Mutating a nanobody against an Imm33-like domain

The target was an Imm33-like domain-containing protein from Gammaproteobacteria.

Target sequence: MTKEQILLCEKYSTEYYGIDFDQKVGIALQTLESEPLHALRHVDEKGTSGWFIWGGEFKDDSEFFQSLCGVHLHKYCPHILKYLALKPGYRIMIDRKGFEDIWFDNELIS

Starting nanobody, numbered sequentially along its chain: QVQLVESGGGLVQAEGSLRLSCLVSGDVPSIILAGWYRQAPGKQREFVARIGFFGATKYADSVRGRFTISKDNSKKTLYLQMGSLQPEDTAVYYCRLLSLRAYWGQGTQVTVSS

Backbone model:
Amino acid sequence: MTKEQILLCEKYSTEYYGIDFDQKVGIALQTLESEPLHALRHVDEKGTSGWFIWGGEFKDDSEFFQSLCGVHLHKYCPHILKYLALKPGYRIMIDRKGFEDIWFDNELIS
Amino acid sequence: QVQLVESGGGLVQAEGSLRLSCLVSGDVPSIILAGWYRQAPGKQREFVARIGFFGATKYADSVRGRFTISKDNSKKTLYLQMGSLQPEDTAVYYCRLLSLRAYWGQGTQVTVSS
Repeated sequence: MTKEQILLCEKYSTEYYGIDFDQKVGIALQTLESEPLHALRHVDEKGTSGWFIWGGEFKDDSEFFQSLCGVHLHKYCPHILKYLALKPGYRIMIDRKGFEDIWFDNELIS
Repeated sequence: QVQLVESGGGLVQAEGSLRLSCLVSGDVPSIILAGWYRQAPGKQREFVARIGFFGATKYADSVRGRFTISKDNSKKTLYLQMGSLQPEDTAVYYCRLLSLRAYWGQGTQVTVSS
């Protein structure tokens, strides 16, 4: 639990819902240099955080996402980390110039 | 675009079995979550089963132990094996895919007679 994660959850008036270090995320590793960065969180289940992360355009490709343990995220996508305590249902779109769009989508948790 | 076509519904006697299929065709997106929902007349649509990107499954309590969800990525098909069917399982069954947004099939009728 970090100060940035707590402040972000307070900003959006939502509970802190962190991930465990050994939980998996889906991540499109080859896209992370592209902006905006995107993430969405569906319901978490055993061994998974529910997070899916990519940069730029989403590709219609069954191999778009790779599995990554959350403990390694700081090496690949440190800018996303402060958002990852948002509960299932949240979507994120950000860039490195200060753009931030965060919203809740009930279809992620249905 | 993406099309979801359910099949395998029909009329079956109580304690019988059916296998539903959901064929995914068109520009198939990366699928984060796939599942089955059902709606009986006069009731709201309810969750039945889902399978995640990493293979984890979850079932509604009312169907646990009787239904099995599975997928075949090479055939782009989602399945629901339904066993020990009861009249209370009578409903229109819908498949649903979650990618960037949700996609729904048109539904297939399952009717369980006593």

All structures and binding outcomes here were predicted by computer, and none was measured.

Round 1. F53->Y in the binder's CDR2 was predicted to favor binding to the target. The phenylalanine had rested against target F52 and F65. Tyrosine kept those contacts and added hydrogen bonds to the target backbone at D61, S62, F64 and F65. The gain probably came from its hydroxyl, which found polar partners while the ring stayed among aromatic neighbors. This design became the parent, the best so far and the base for further mutations.

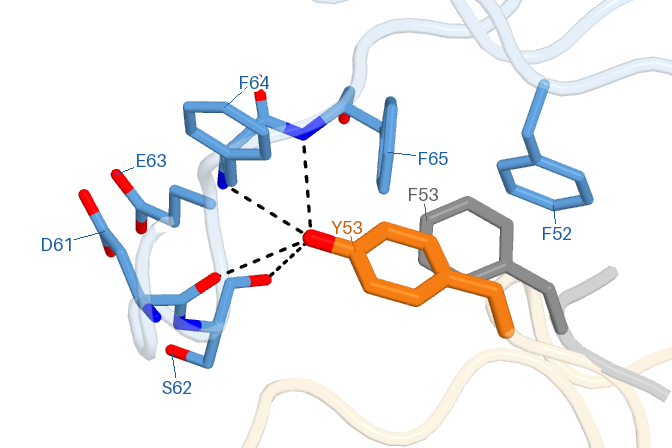
F53->Y near target F52 and D61 through F65, with the old side chain in gray, the new one in orange and target residues in blue. Dashes in these pictures mark polar contacts in a single prediction; the discussion ignores those that don't recur across predictions.

Round 2. The R101->K change in CDR3 seemed to do nothing for predicted binding. Arginine had only grazed target R91 and E107, and lysine grazed R91 alone. Swapping one positive side chain for another at such a peripheral position probably mattered little. The parent was retained.

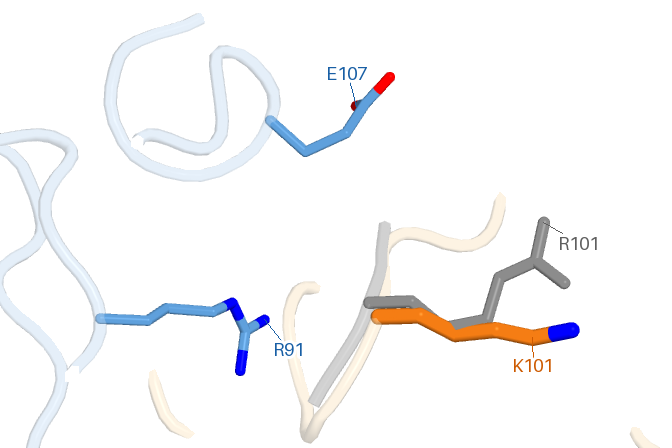
R101->K beside target R91 and E107.

Round 3. The modeled complex suggested that S30->D in CDR1 loosened binding relative to the parent. Serine had touched target F58 and hydrogen-bonded to the backbone of K59 and D61. Aspartate kept only the F58 contact. It has no hydroxyl to donate a hydrogen bond, and its negative charge likely suited this acidic target loop poorly. The mutation was dropped.

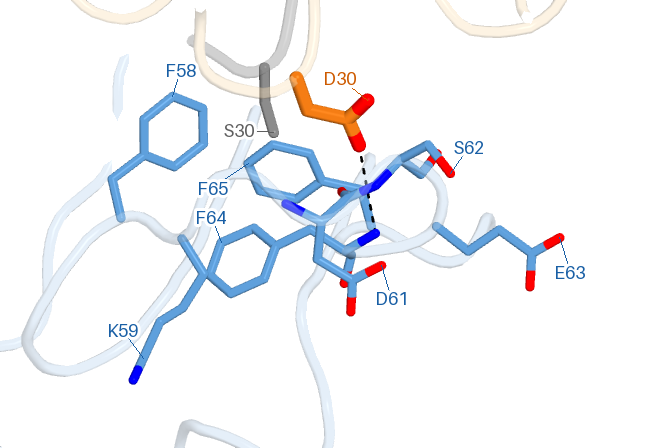
S30->D with target F58, K59 and D61 through F65.

Round 4. L33->Q + R50->W + L98->Y, spanning all three CDRs, was predicted to strongly disfavor binding. In the parent, both leucines had leaned on target H42, with L98 also reaching L108, while binder R50 had touched target V43 and formed a salt bridge with E45. The mutant could not be placed reliably on the target, so its contacts were unknown and no single mutation could be blamed. The set was discarded.

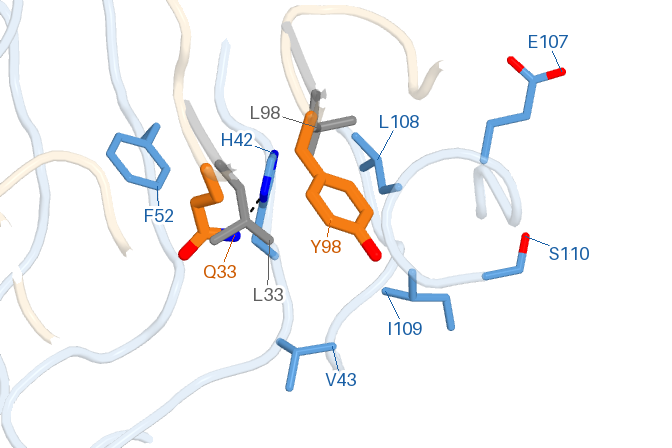
L98->Y and L33->Q near target H42, V43, E107 and L108.

Round 5. The P29->G + R96->K change seemed to help predicted binding. In CDR1, proline had brushed target D60, and the more flexible glycine brushed F58 and D60. In CDR3, lysine preserved arginine's hydrogen bond to the backbone of target E107 and turned a simple contact with S110 into a hydrogen bond. Either mutation might have helped, even though binder D27 now sat near the like-charged target D60. Both entered the new parent.

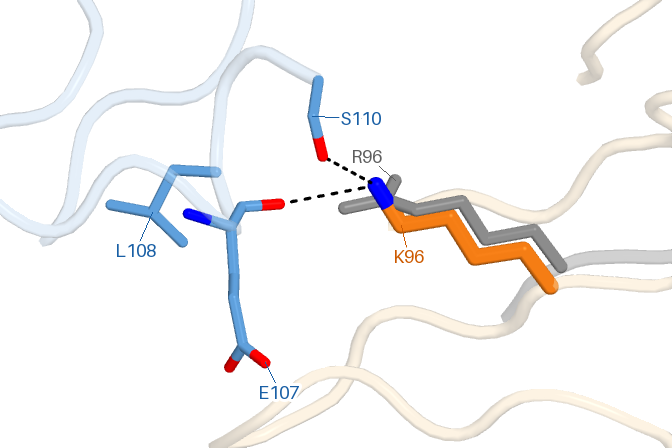
R96->K beside target E107, L108 and S110.

Round 6. In the modeled complex, S30->T left binding about the same as the parent's. Threonine kept serine's contact with target F58 and its hydrogen bonds to the K59 and D61 backbone, and it also reached F65. The retained hydroxyl plausibly explained why threonine was tolerated where aspartate was not, but the added contact brought no clear benefit. The parent kept serine.

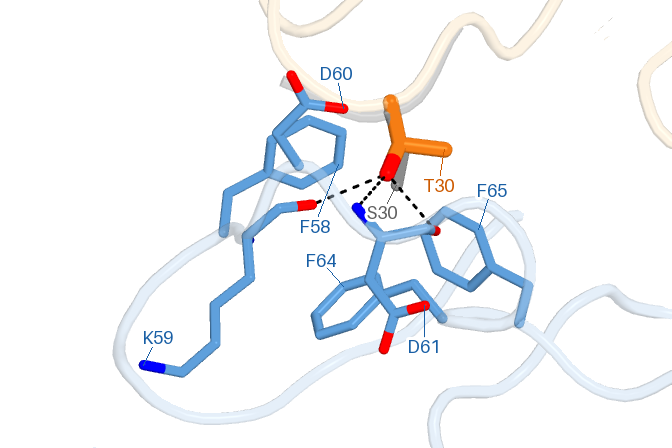
S30->T with target F58, K59, D61 and F65.

Round 7. L33->N in CDR1 was predicted to disfavor binding. Leucine had lain against target H42, whereas asparagine hydrogen-bonded to it. Meanwhile binder I32 lost touch with target L40, and binder R50 with target V43. The new hydrogen bond apparently did not repay the lost nonpolar packing, and leucine stayed.

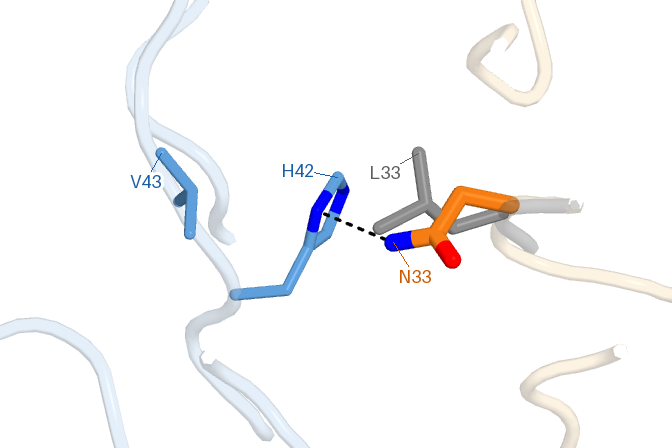
L33->N next to target H42 and V43.

Round 8. The F54->Y change in CDR2 seemed to hurt predicted binding badly. Phenylalanine had nestled among target G26, F52, F65, Q66 and S67. Tyrosine held on to F52 and S67 and hydrogen-bonded to the Q66 backbone, but lost G26 and F65. Binder L33 and L98 also came away from target H42. The substitution that had helped at position 53 thus failed one residue along, perhaps because this site could not accommodate a hydroxyl without displacing the ring. It was not kept.

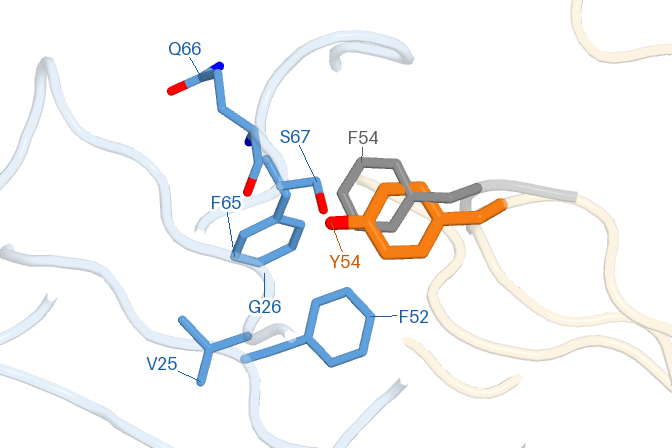
F54->Y among target G26, F52, F65, Q66 and S67.

Round 9. Modeling suggested that Y53->I + F54->Y greatly loosened binding compared with the parent. No dependable arrangement of the complex emerged. Isoleucine lacked the ring and hydroxyl with which binder Y53 had engaged target F52, F65 and the nearby backbone. However, F54->Y had already been very costly alone, so the isoleucine's share could not be judged. The parent stood.

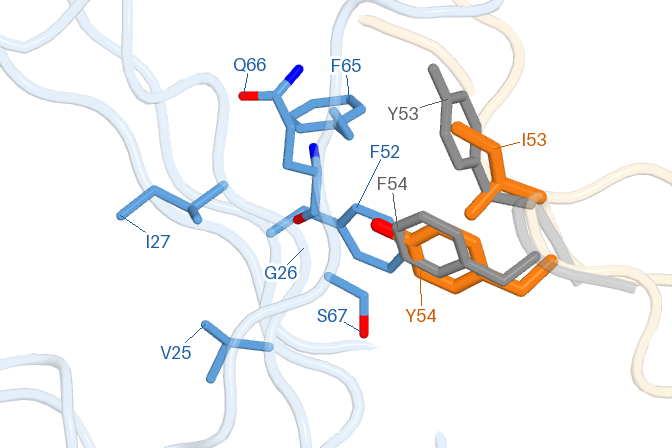
F54->Y and Y53->I near target G26, F52, F65, Q66 and S67.

Round 10. Y53->Q was predicted to strongly disfavor binding. Glutamine still met target F52, but gave up tyrosine's contact with F65 and its hydrogen bonds to the S62, F64 and F65 backbone. Binder S30 also lost its bond to target K59 while gaining contacts with F64 and F65. Polarity alone was evidently insufficient, possibly because a rigid ring was needed to fill the space and position the polar group. Tyrosine remained.

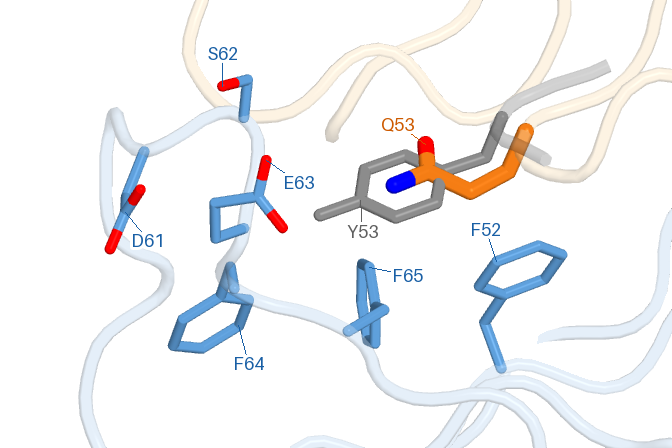
Y53->Q with target F52, S62, F64 and F65.

Round 11. The V28->Y + F54->S change seemed to hurt predicted binding severely. Binder V28, in CDR1, had made no lasting contact with the target, while F54 had occupied the site around target G26, F52 and F65. The mutant's position on the target was too uncertain to read contacts from. Replacing the large ring with a small polar serine was the likelier cause, though the pair did not isolate it. Neither mutation was kept.

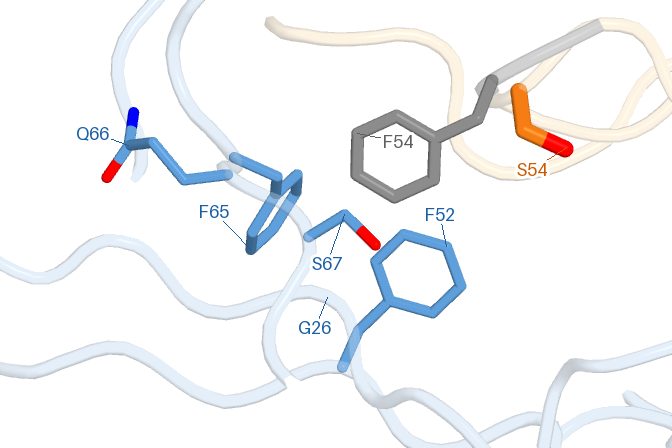
F54->S among target G26, F52, F65, Q66 and S67.

Round 12. The calculations suggested that S30->R + R50->S + A102->S left binding much looser than the parent's, and they produced no trustworthy complex. These mutations replaced the small hydroxyl residue beside target K59 and D61, removed the charge paired with target E45, and made the CDR3 residue touching target E107 polar. Any of them could have contributed, and all were dropped.

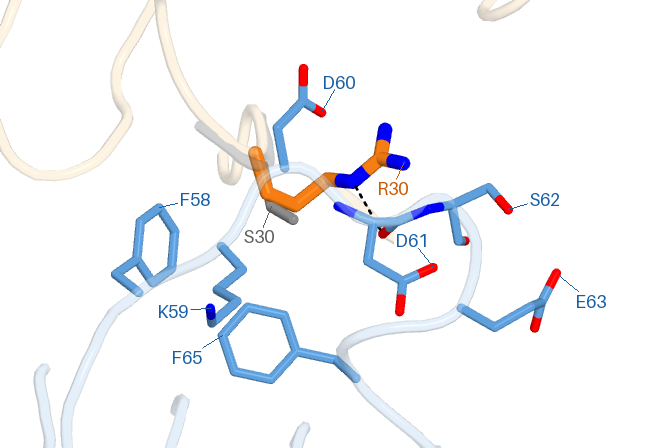
S30->R near target F58, K59, D60, D61 and F65.

Round 13. K58->R in the binder's CDR2 was predicted to favor binding. Lysine and arginine both lay against target E45, and elsewhere binder K96 gained a salt bridge with target E107. Arginine's broad, positively charged tip may have suited the glutamate better, but the local contacts did not show why. The mutation passed into the new parent.

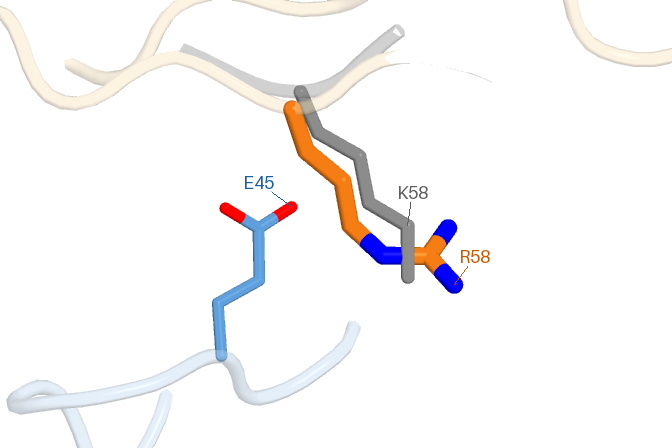
K58->R beside target E45.

Round 14. The Y53->F change, a return to the starting residue, seemed to hurt predicted binding. Phenylalanine kept target F52 and F65 and touched E63, but the hydrogen bonds to the S62, F64 and F65 backbone disappeared. This supported the reading of round 1 that the hydroxyl added something beyond the ring. The parent kept tyrosine.

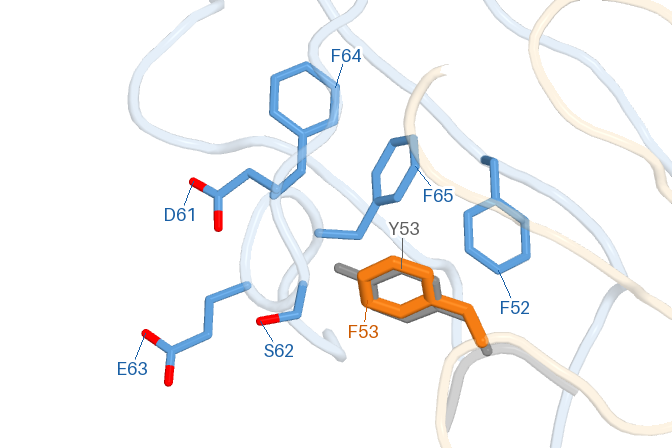
Y53->F with target F52 and S62 through F65.

Round 15. The modeled complex suggested that R50->I in CDR2 loosened binding sharply relative to the parent. Arginine had stretched along target V43 and E45 and formed a salt bridge with the latter. The shorter, uncharged isoleucine only skimmed V43, and binder R58 lost its E45 contact too. This patch appeared to need reach and positive charge, so arginine was retained.

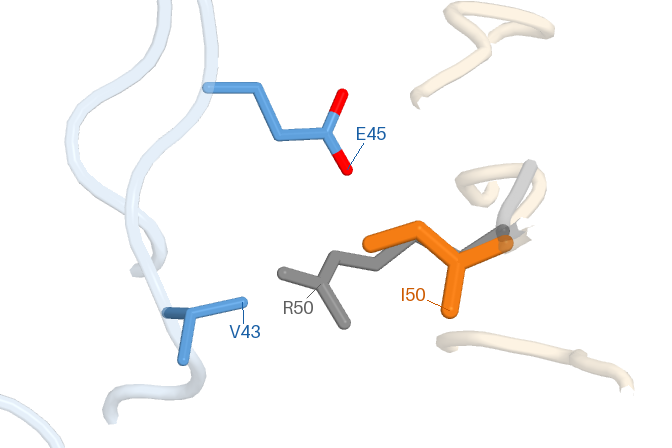
R50->I near target V43 and E45.

Round 16. Y53->G was predicted to strongly disfavor binding. Without a side chain, the position made no persistent target contact, forfeiting both the packing against F52 and F65 and the hydrogen bonds. Glycine and glutamine each cost more than phenylalanine had, which suggested that the ring provided the foundation and the hydroxyl a further gain. The parent was unchanged.

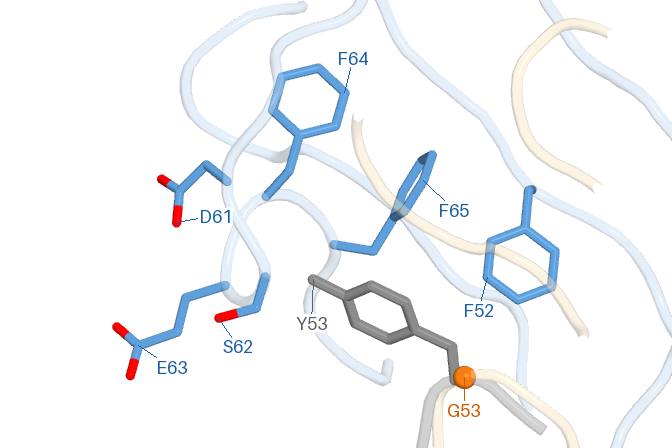
Y53->G with target F52, S62, F64 and F65.

Round 17. The R50->K + L98->F change seemed to hurt predicted binding greatly. Lysine preserved the salt bridge with target E45 but lost arginine's packing along V43 and E45. Phenylalanine kept leucine's contacts with target H42 and L108 and added E107. Elsewhere, binder Y37 stopped resting on target S110, R58 left target E45, and K96 lost its hydrogen bond to the target's E107 backbone. The bulkier ring might have crowded its neighbors, or lysine might have been a poor substitute for arginine. The two effects could not be separated, and both mutations were discarded.

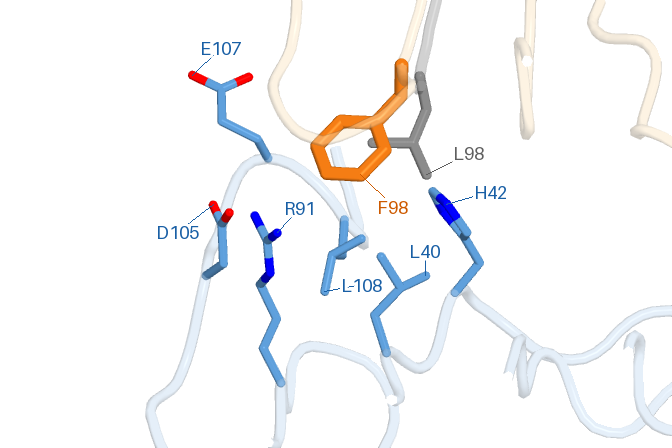
L98->F near target H42, E107 and L108.

Round 18. Modeling suggested that V28->I + S30->T + R101->Y tightened binding compared with the parent. Position 28 remained without stable target contacts, and tyrosine at 101, like arginine, only grazed target R91. Threonine again kept the hydrogen bonds to target K59 and D61 and added F65, but it had been neutral alone in an earlier parent. The contacts therefore did not explain the gain. All three were carried forward.

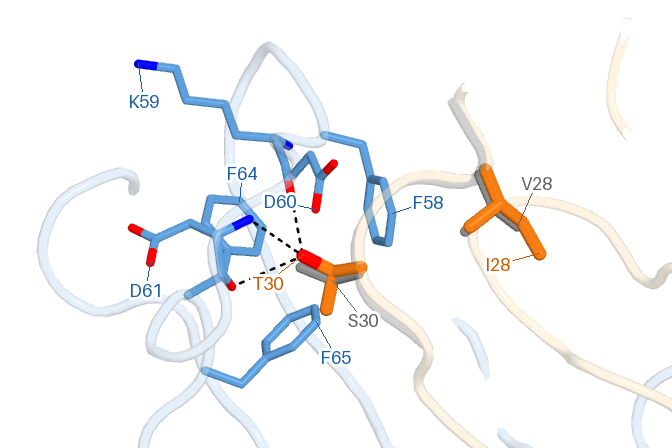
S30->T and V28->I near target F58, K59, D61 and F65.

Round 19. F54->L was predicted to disfavor binding. Where phenylalanine had engaged target G26, F52, F65, Q66 and S67, leucine made only a faint contact with S67. Since tyrosine had also fared poorly, the site appeared to want phenylalanine's particular flat, nonpolar shape. The mutation was not adopted.

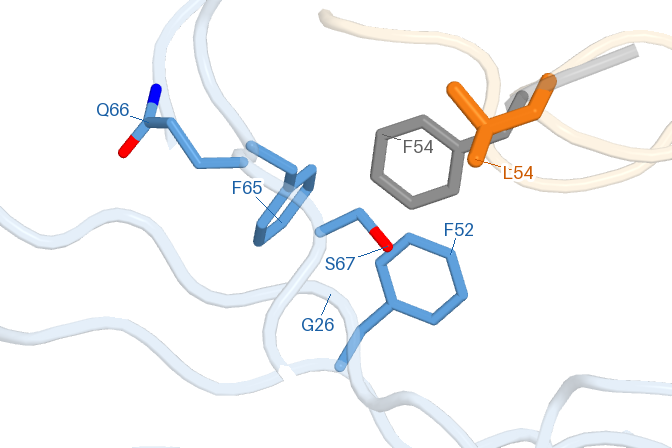
F54->L among target G26, F52, F65, Q66 and S67.

The best design overall came from round 18 and carried V28->I + P29->G + S30->T + F53->Y + K58->R + R96->K + R101->Y. It was predicted to bind far better than the starting nanobody, and its interface was modeled with confidence.

Final sequence: QVQLVESGGGLVQAEGSLRLSCLVSGDIGTIILAGWYRQAPGKQREFVARIGYFGATRYADSVRGRFTISKDNSKKTLYLQMGSLQPEDTAVYYCKLLSLYAYWGQGTQVTVSS

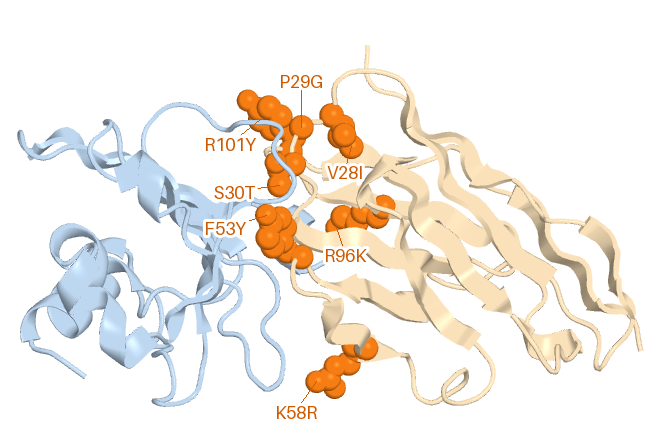
The final complex, with the target in pale blue, the binder in pale orange and the side chains that differ from the start as orange spheres.

The predictions favored a binder that covered the target's aromatic patch of F52, F58 and F65 and hydrogen-bonded to the adjoining backbone. That meant tyrosine at binder position 53, phenylalanine at 54, and a small hydroxyl residue, serine or threonine, at 30. Binder I32 also sat on this patch and L100 met target W54 and F58, though neither was varied.

Around target H42, the predictions favored keeping the binder's leucines at 33 and 98, although 98 was changed only in combinations. Near the target's glutamates they favored positive side chains: arginine at binder positions 50 and 58 for E45 and, less certainly, lysine at 96 for E107 and S110.

The changes to avoid, by these predictions, were aspartate at 30, asparagine at 33, loss of the ring or hydroxyl at 53, tyrosine or leucine at 54, and a shorter, uncharged residue at 50. Overall, the modeled target preferred binders that added polar bonds while keeping their existing packing intact.